# Designing a minibinder for a RelE/ParE family toxin

The target is a type II toxin-antitoxin system toxin of the RelE/ParE family, from Bacteroidota. Its binding site spans two helices, the loop between them and a short strand, and mixes hydrophobic with charged side chains. The binder has 74 residues and meets the site with two helices of its own.

Target sequence: MALKIEWTANAIEDYKQVVDYLLKEWPLKVAADFVNNLEERVDNLNSFPNIGMASLKDPSIRSIVITKHNKLYYRNSPGKIEILGIFDTRQSPGKNKYD

Starting binder: EKKIEKVLKSSDQADRRISDMIKELKDLLKEFVKLEKKNKDNPEVRKKIKREIYDEFRAMIELLEEMKEAEKKE

Here is the predicted structure of the unmutated complex.
Amino acid sequence: MALKIEWTANAIEDYKQVVDYLLKEWPLKVAADFVNNLEERVDNLNSFPNIGMASLKDPSIRSIVITKHNKLYYRNSPGKIEILGIFDTRQSPGKNKYD
Amino acid sequence: EKKIEKVLKSSDQADRRISDMIKELKDLLKEFVKLEKKNKDNPEVRKKIKREIYDEFRAMIELLEEMKEAEKKE
């Protein structure tokens, strides 16, 4: 069943910061790959809302890989998918409040 | 431009707009990567291509932020 995709303010800020950084500091193709993968992953959540790995700290929160450096965190709620944030996978586990 | 702002006042419409913006940026980046490849021997053209896509991204974000600001005044 089709679901509504909602973005939290934190998730929008994370998206803005990642794309801004990639456009400034990396070849254009790197930014293109990130945005392509992000769009594809978010679109797939409509069909497969439970495809992500559930958080041990909060099983309602799931994560999926966007690139080898970024994960998307979301919550599957009745009638909607909430995009919660984007996290750099190279950071220590102590900084990732979702794992 | 005014029609877009009126339609995008609700939080529900803002969420739909960011999804559309991501798709728009994806397609734009694909085309600009092709242009960059065609101009690999011209650094000034590649720099201009990158600046142009950055400006488009900033414009998309500024529109989204303006929409969120209008929601707070409601």

All structures and changes in binding described here come from computation, not experiment. Each design adds mutations to the parent, the best binder so far. Mutations and numbered positions always refer to the binder.

## Design 1

Q: True or false: compared with the parent, S19M, K23R, L25F and E65D together change predicted binding very little.

A: True, so the parent stays. Binder Met19 reaches the target's Trp7 and Val42, Phe25 adds target Val19 to its Val35 contact, and Arg23 forms a salt bridge with target Glu39. Binder Asp65 keeps the bridge to target Lys16. Losses elsewhere, including that of binder Phe57 against target Tyr15, may offset these gains.

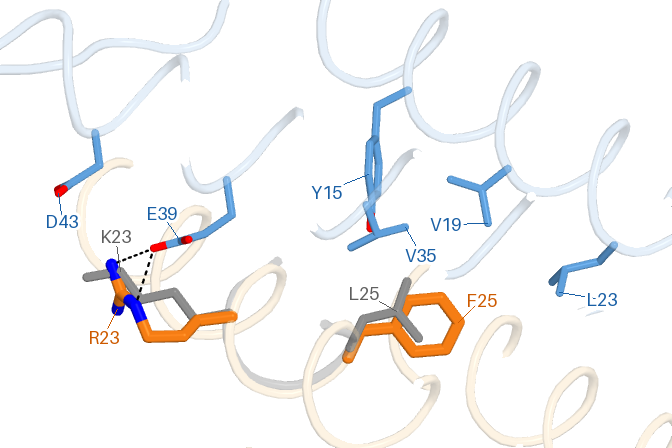
L25F and K23R near target Tyr15, Val19, Val35 and Glu39, with old side chains in gray, new ones in orange and target residues in blue. Here and below, any dashes link polar atoms that lie close in one sampled model; the text goes by what most predictions agree on, which may be fewer bonds.

## Design 2

Q: Do F32H and K68M bring about stronger predicted binding than the parent's?

A: Yes, stronger binding is predicted, and this becomes the parent. Binder Lys68 only grazes the target's Ile12, whereas Met68 packs against it, a natural pairing of two hydrophobic side chains. Position 32 stays at the fringe of target Leu28 with either residue. Methionine offers the more visible explanation, but neither mutation is tested alone.

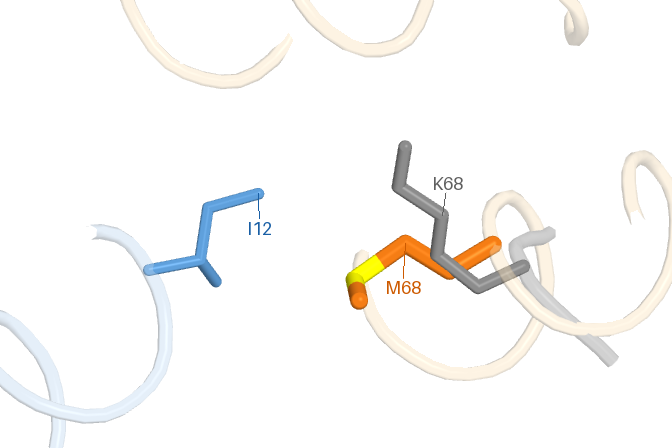
K68M beside target Ile12.

## Design 3

Q: Would you kindly say whether the variant with E1S and L25Q is predicted to improve on the parent?

A: No, the two are roughly equal, and the parent is kept. Position 1 has no lasting contact with the target. Binder Gln25 trades leucine's packing on target Val35 for a hydrogen bond to target Tyr15, apparently an even exchange.

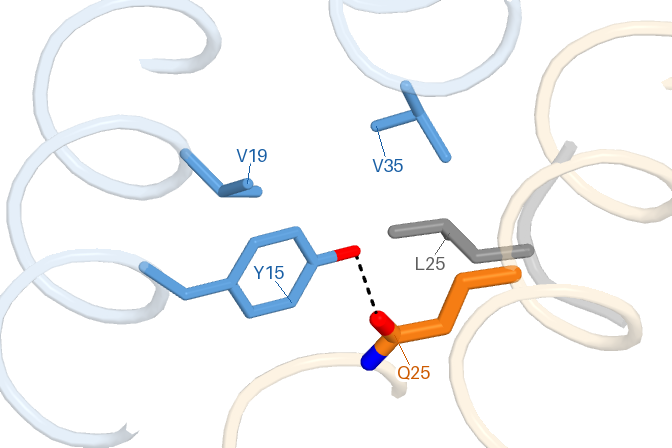
L25Q among target Tyr15, Val19 and Val35.

## Design 4

Q: Might the variant with E1S, E36Q, I61V and E65D be expected to bind more poorly?

A: No; it should bind better, and all four mutations carry forward. Binder Gln36 rests on the target's Leu28, which glutamate hardly reached. Binder Val61 keeps target Lys16 but lets go of Tyr15. The shorter Asp65 holds its salt bridge to target Lys16 and no longer sits close to the like charge of target Glu13. Less repulsion and a neutral neighbor for the leucine may both help, though the credit cannot be divided.

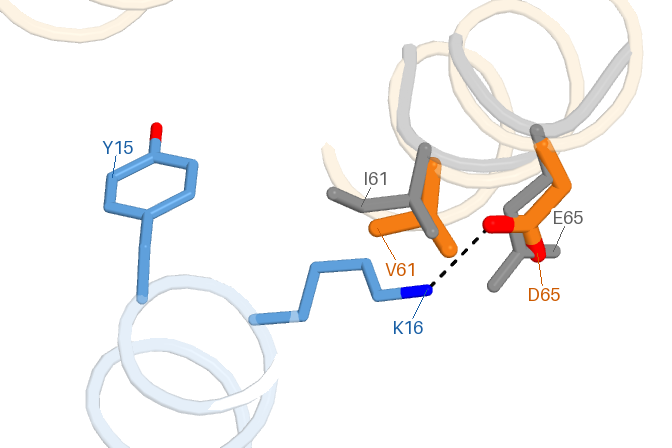
I61V and E65D beside target Tyr15 and Lys16.

## Design 5

Q: What verdict would you give K26R with M68S for binding the target?

A: Neutral; predicted binding is flat, and the parent stands. Binder Arg26 does what lysine did, lying against the target's Asn36 and Glu39 and pairing with the latter's charge. Binder Ser68 gives up target Ile12, while binder Lys30 gains a hydrogen bond to target Asn36. The methionine contact therefore seems dispensable, or its loss is compensated here.

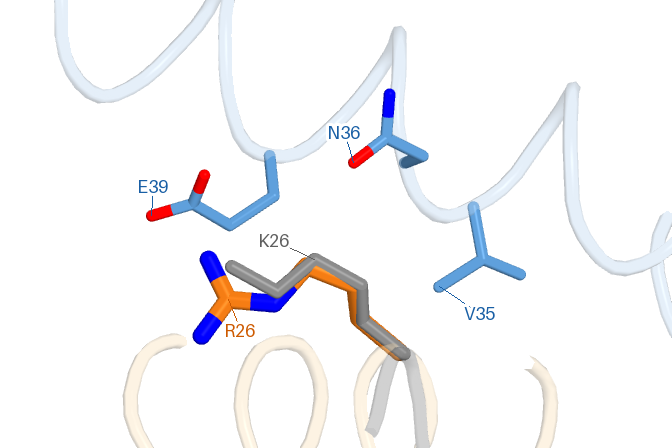
K26R near target Val35, Asn36 and Glu39.

## Design 6

Q: Should V33L with F57E be considered a gain-of-binding variant?

A: No, it is predicted to lose binding and is set aside. Binder Phe57 spreads its ring across the target's Lys16, Val19, Asp20 and Leu23. Glutamate packs only on the two hydrophobic residues and brings a negative charge close to target Asp20, a likely cause of the decline. Binder Leu33 adds target Lys29 to its Leu28 contact, but binder Ile53 loses hold of that leucine.

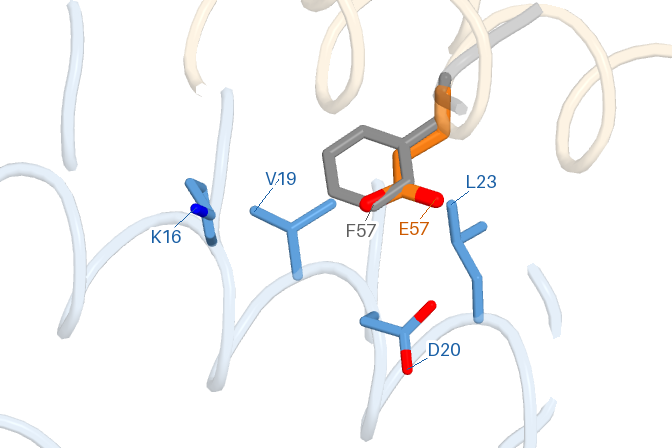
F57E facing target Lys16, Val19, Asp20 and Leu23.

## Design 7

Q: True or false: H32V with R58W changes predicted binding very little.

A: False; modelled binding deteriorates, so the parent remains. Binder Arg58 forms a salt bridge with the target's Asp20. Tryptophan packs there and donates a hydrogen bond, but cannot supply the opposite charge, which may explain the loss. Binder Val32, like histidine, only brushes target Leu28, although binder Leu29 also slips off that residue.

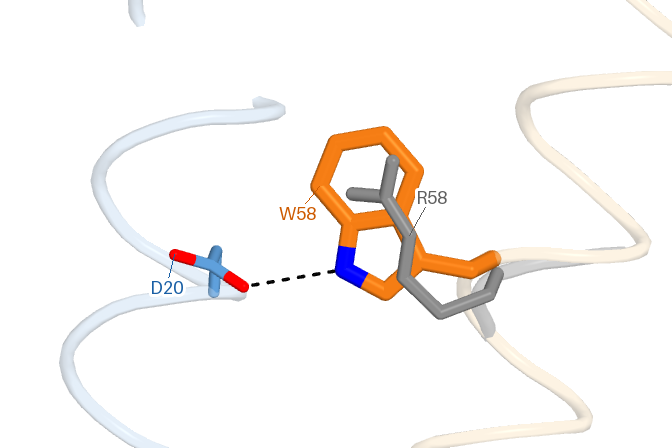
R58W beside target Asp20.

## Design 8

Q: Do D15P and Q36N bring about stronger predicted binding?

A: No; computed binding matches the parent's, and neither is kept. Binder Pro15 loses aspartate's contact with the target's Glu6, but also removes a pairing of like charges. The shorter Asn36 scarcely reaches target Leu28. Relief of repulsion may balance the lost packing.

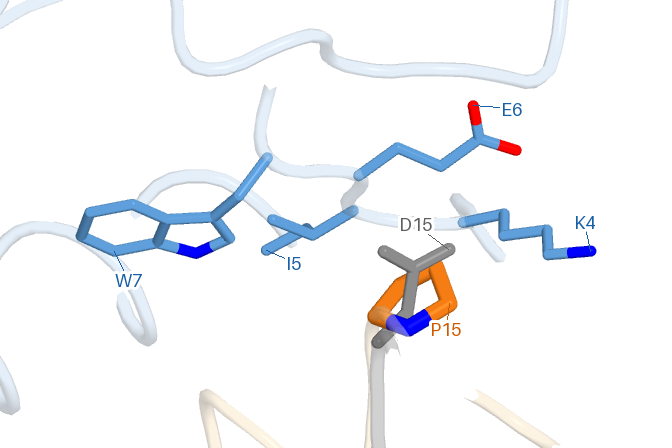
D15P next to target Lys4, Ile5, Glu6 and Trp7.

## Design 9

Q: Could you tell me whether D15S with V33I is predicted to be an improvement?

A: No, it comes out about level, leaving the parent in place. Binder Ser15 touches the target's Glu6 without repelling it and hydrogen-bonds to the backbone of target Trp7. Binder Ile33 sits on target Leu28, as valine did. The serine looks well suited, but binder Lys50 loses its hydrogen bond to the backbone of target Leu23, perhaps cancelling any benefit.

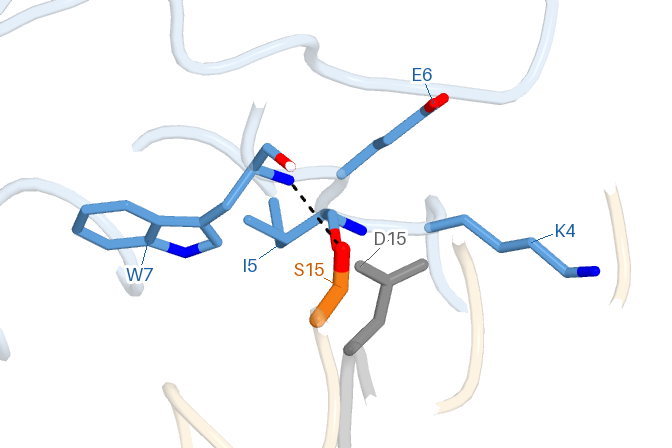
D15S along target Lys4, Ile5, Glu6 and Trp7.

## Design 10

Q: Might D15S with Y54H be expected to bind the target more poorly?

A: No; binding should be similar, and the parent is unchanged. Binder Ser15 again bonds to the backbone of the target's Trp7. Binder His54 preserves tyrosine's hydrogen bond to target Asp20 and its packing on Leu23 and Lys24, while giving up the packing on Asp20. The smaller polar ring appears to do much the same job.

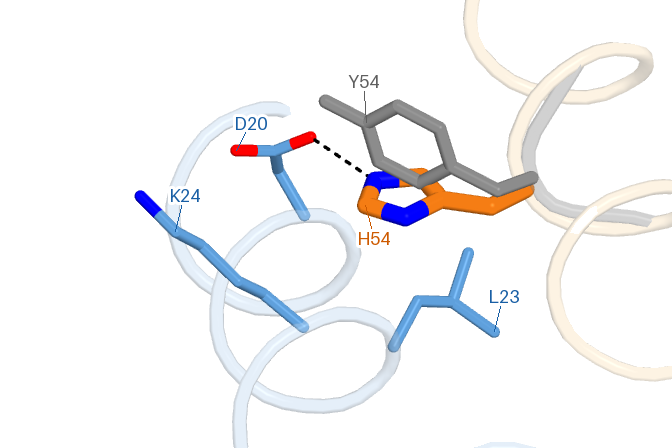
Y54H near target Asp20, Leu23 and Lys24.

## Design 11

Q: What is your verdict on V33I with L35M?

A: Neutral; predicted binding holds steady, and neither mutation is adopted. Binder Ile33 again keeps valine's contact with the target's Leu28, and position 35 makes no persistent target contact with either side chain. Such conservative hydrophobic swaps seem to change little here.

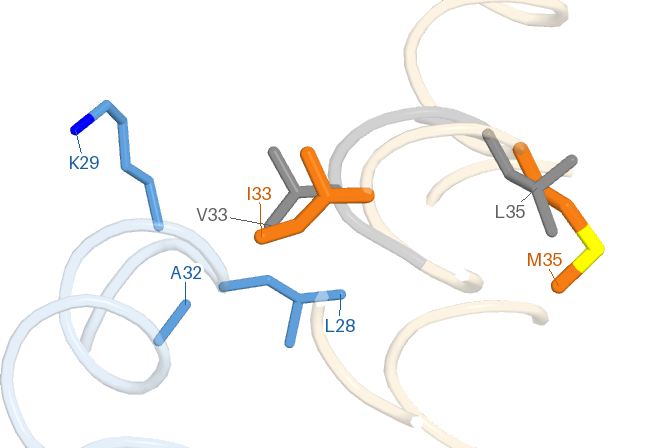
V33I and L35M, shown with target Leu28, Lys29 and Ala32.

## Design 12

Q: Should the combination of D15A, I22M, L29I and Q36Y count as a gain-of-binding variant?

A: No, it is predicted to bind far worse and is dropped. The binder cannot be placed reliably on the target, so there are no new contacts to read. In the parent, Ile22 fits against the target's Trp7, Tyr15 and Glu39, and Leu29 against its Leu28, Ala32 and Val35. Reshaping both central residues may spoil the fit, but the bulky binder Tyr36, or Ala15, could also contribute.

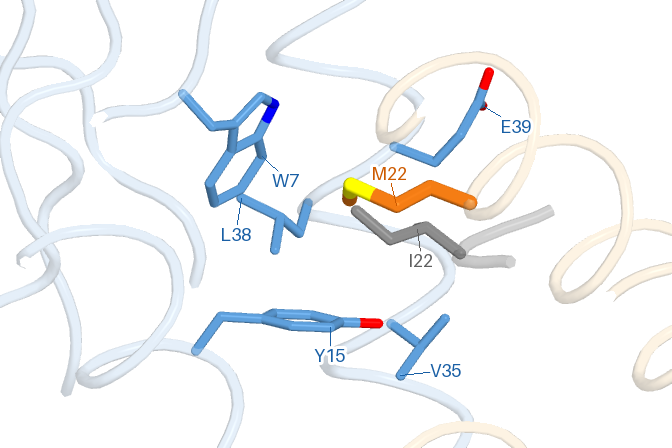
I22M, shown with target Trp7, Tyr15, Val35, Leu38 and Glu39.

## Design 13

Q: True or false: F57A, R58I, V61G and D65Q together leave predicted binding nearly unchanged.

A: False; it is expected to weaken, and the parent stays. Binder Ala57 and Gly61 are too small to keep much contact with the target helix, and glycine tends to destabilize helices. Binder Ile58 only packs on the target's Asp20, and Gln65 only hydrogen-bonds to its Lys16, so two salt bridges disappear. Any of these losses could matter.

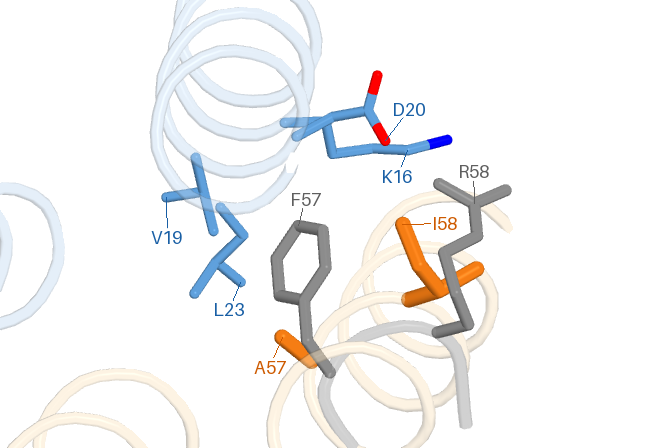
F57A and R58I opposite target Lys16, Val19, Asp20 and Leu23.

## Design 14

Q: Do D15S and L25Q bring about stronger binding in the model?

A: No; predicted binding matches that of the parent, which is retained. Binder Ser15 hydrogen-bonds to the backbone of the target's Trp7, and Gln25 to target Tyr15. In exchange, position 25 leaves target Val35 and, as in design 3, binder Phe57 loses target Lys16 and Asp20. The new polar bonds seem merely to replace the lost packing.

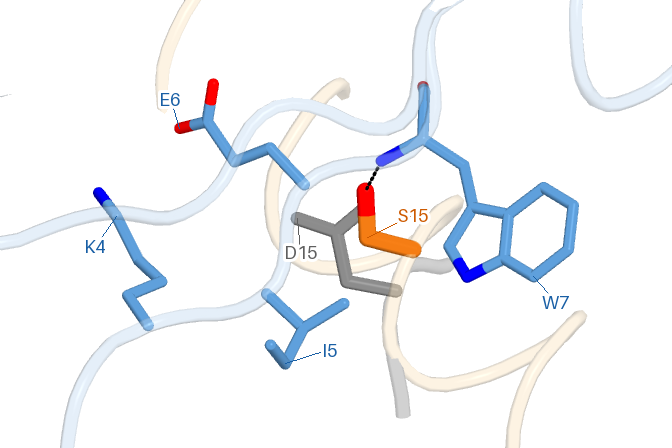
D15S beside target Lys4, Ile5, Glu6 and Trp7.

## Design 15

Q: Would you let me know whether A14I with Y54H is predicted to improve on the parent?

A: Yes, an improvement is predicted, and this becomes the parent. Binder Ile14 just reaches the target's Ile12, where alanine made no stable contact. Binder His54 keeps the hydrogen bond to target Asp20, and binder Lys50 gains packing on target Leu23. Those two features also appear in the neutral design 10, which hints at a role for Ile14, but its faint contact does not really explain the gain.

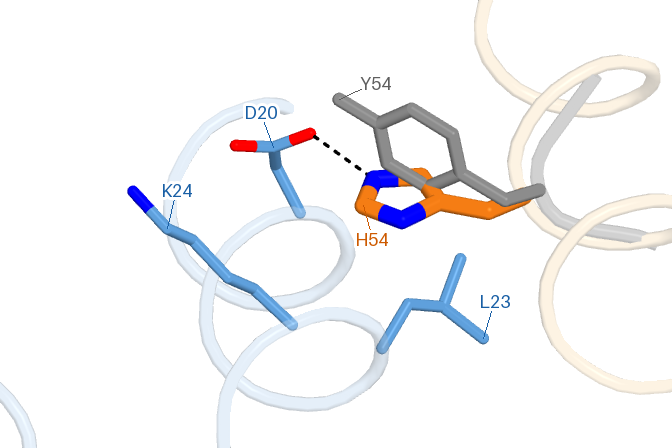
Y54H facing target Asp20, Leu23 and Lys24.

## Design 16

Q: Might I22L with V61Y be expected to bind more poorly?

A: Yes, poorer binding is expected, and neither is kept. Binder Leu22 adds the target's Leu38 to isoleucine's contacts, and Tyr61 gains a hydrogen bond to target Glu13. However, binder Ile18 and Met21 both lose target Tyr15, and the salt bridge from binder Asp65 to target Lys16 breaks. The altered shapes may displace neighbors that matter more than the new contacts.

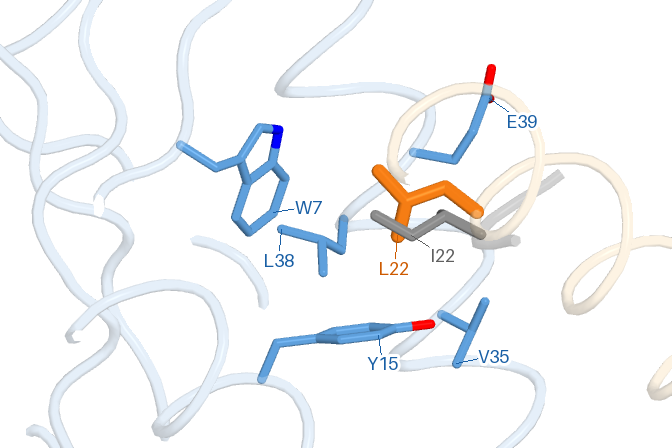
I22L among target Trp7, Tyr15, Val35, Leu38 and Glu39.

## The best design

Design 15 is the best overall and is predicted to bind far better than the start, with a confidently modelled interface. It carries E1S, A14I, F32H, E36Q, Y54H, I61V, E65D and K68M.

Final binder: SKKIEKVLKSSDQIDRRISDMIKELKDLLKEHVKLQKKNKDNPEVRKKIKREIHDEFRAMVELLDEMMEAEKKE

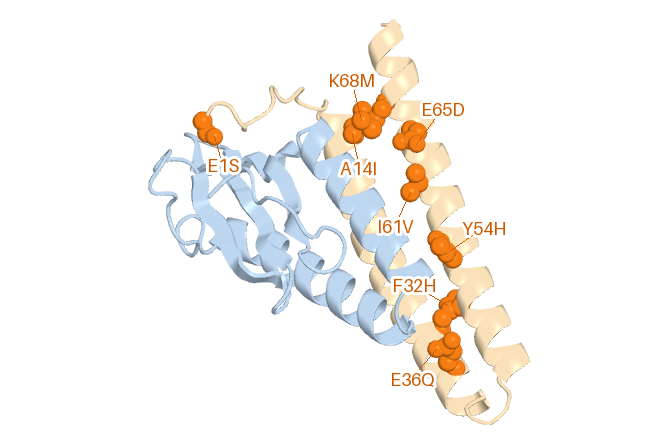
The final complex, with the target in pale blue, the binder in pale orange and side chains that differ from the start as orange spheres.

## What this target wants from a binder

On the binder's first helix, the predictions favor a hydrophobic stripe: Ile18 and Ile22 against the target's Trp7 and Tyr15, and Leu29 and a small branched residue at 33 against target Leu28. A positive side chain at 26 pairs with target Glu39, and binder Asp12 with target Lys4. Positions 15 and 25 accept varied chemistry.

On the second helix, they favor an aromatic Phe57 over the target's Val19 and Leu23, with matched charges nearby: binder Arg58 for target Asp20, and binder Asp65 for target Lys16. A hydrogen-bonding ring suits position 54, and a compact residue suits 61. Binder Ile14 and Met68, near target Ile12, arrive in improved designs, though their individual worth is uncertain.

The predictions argue against an acidic or tiny residue at 57, losing the charge at 58, glycine or a bulky ring at 61, and reshaping positions 22 and 29. Each warning rests on mutations made in combination. Extra contacts alone do not guarantee better predicted binding, particularly when existing packing or salt bridges are lost.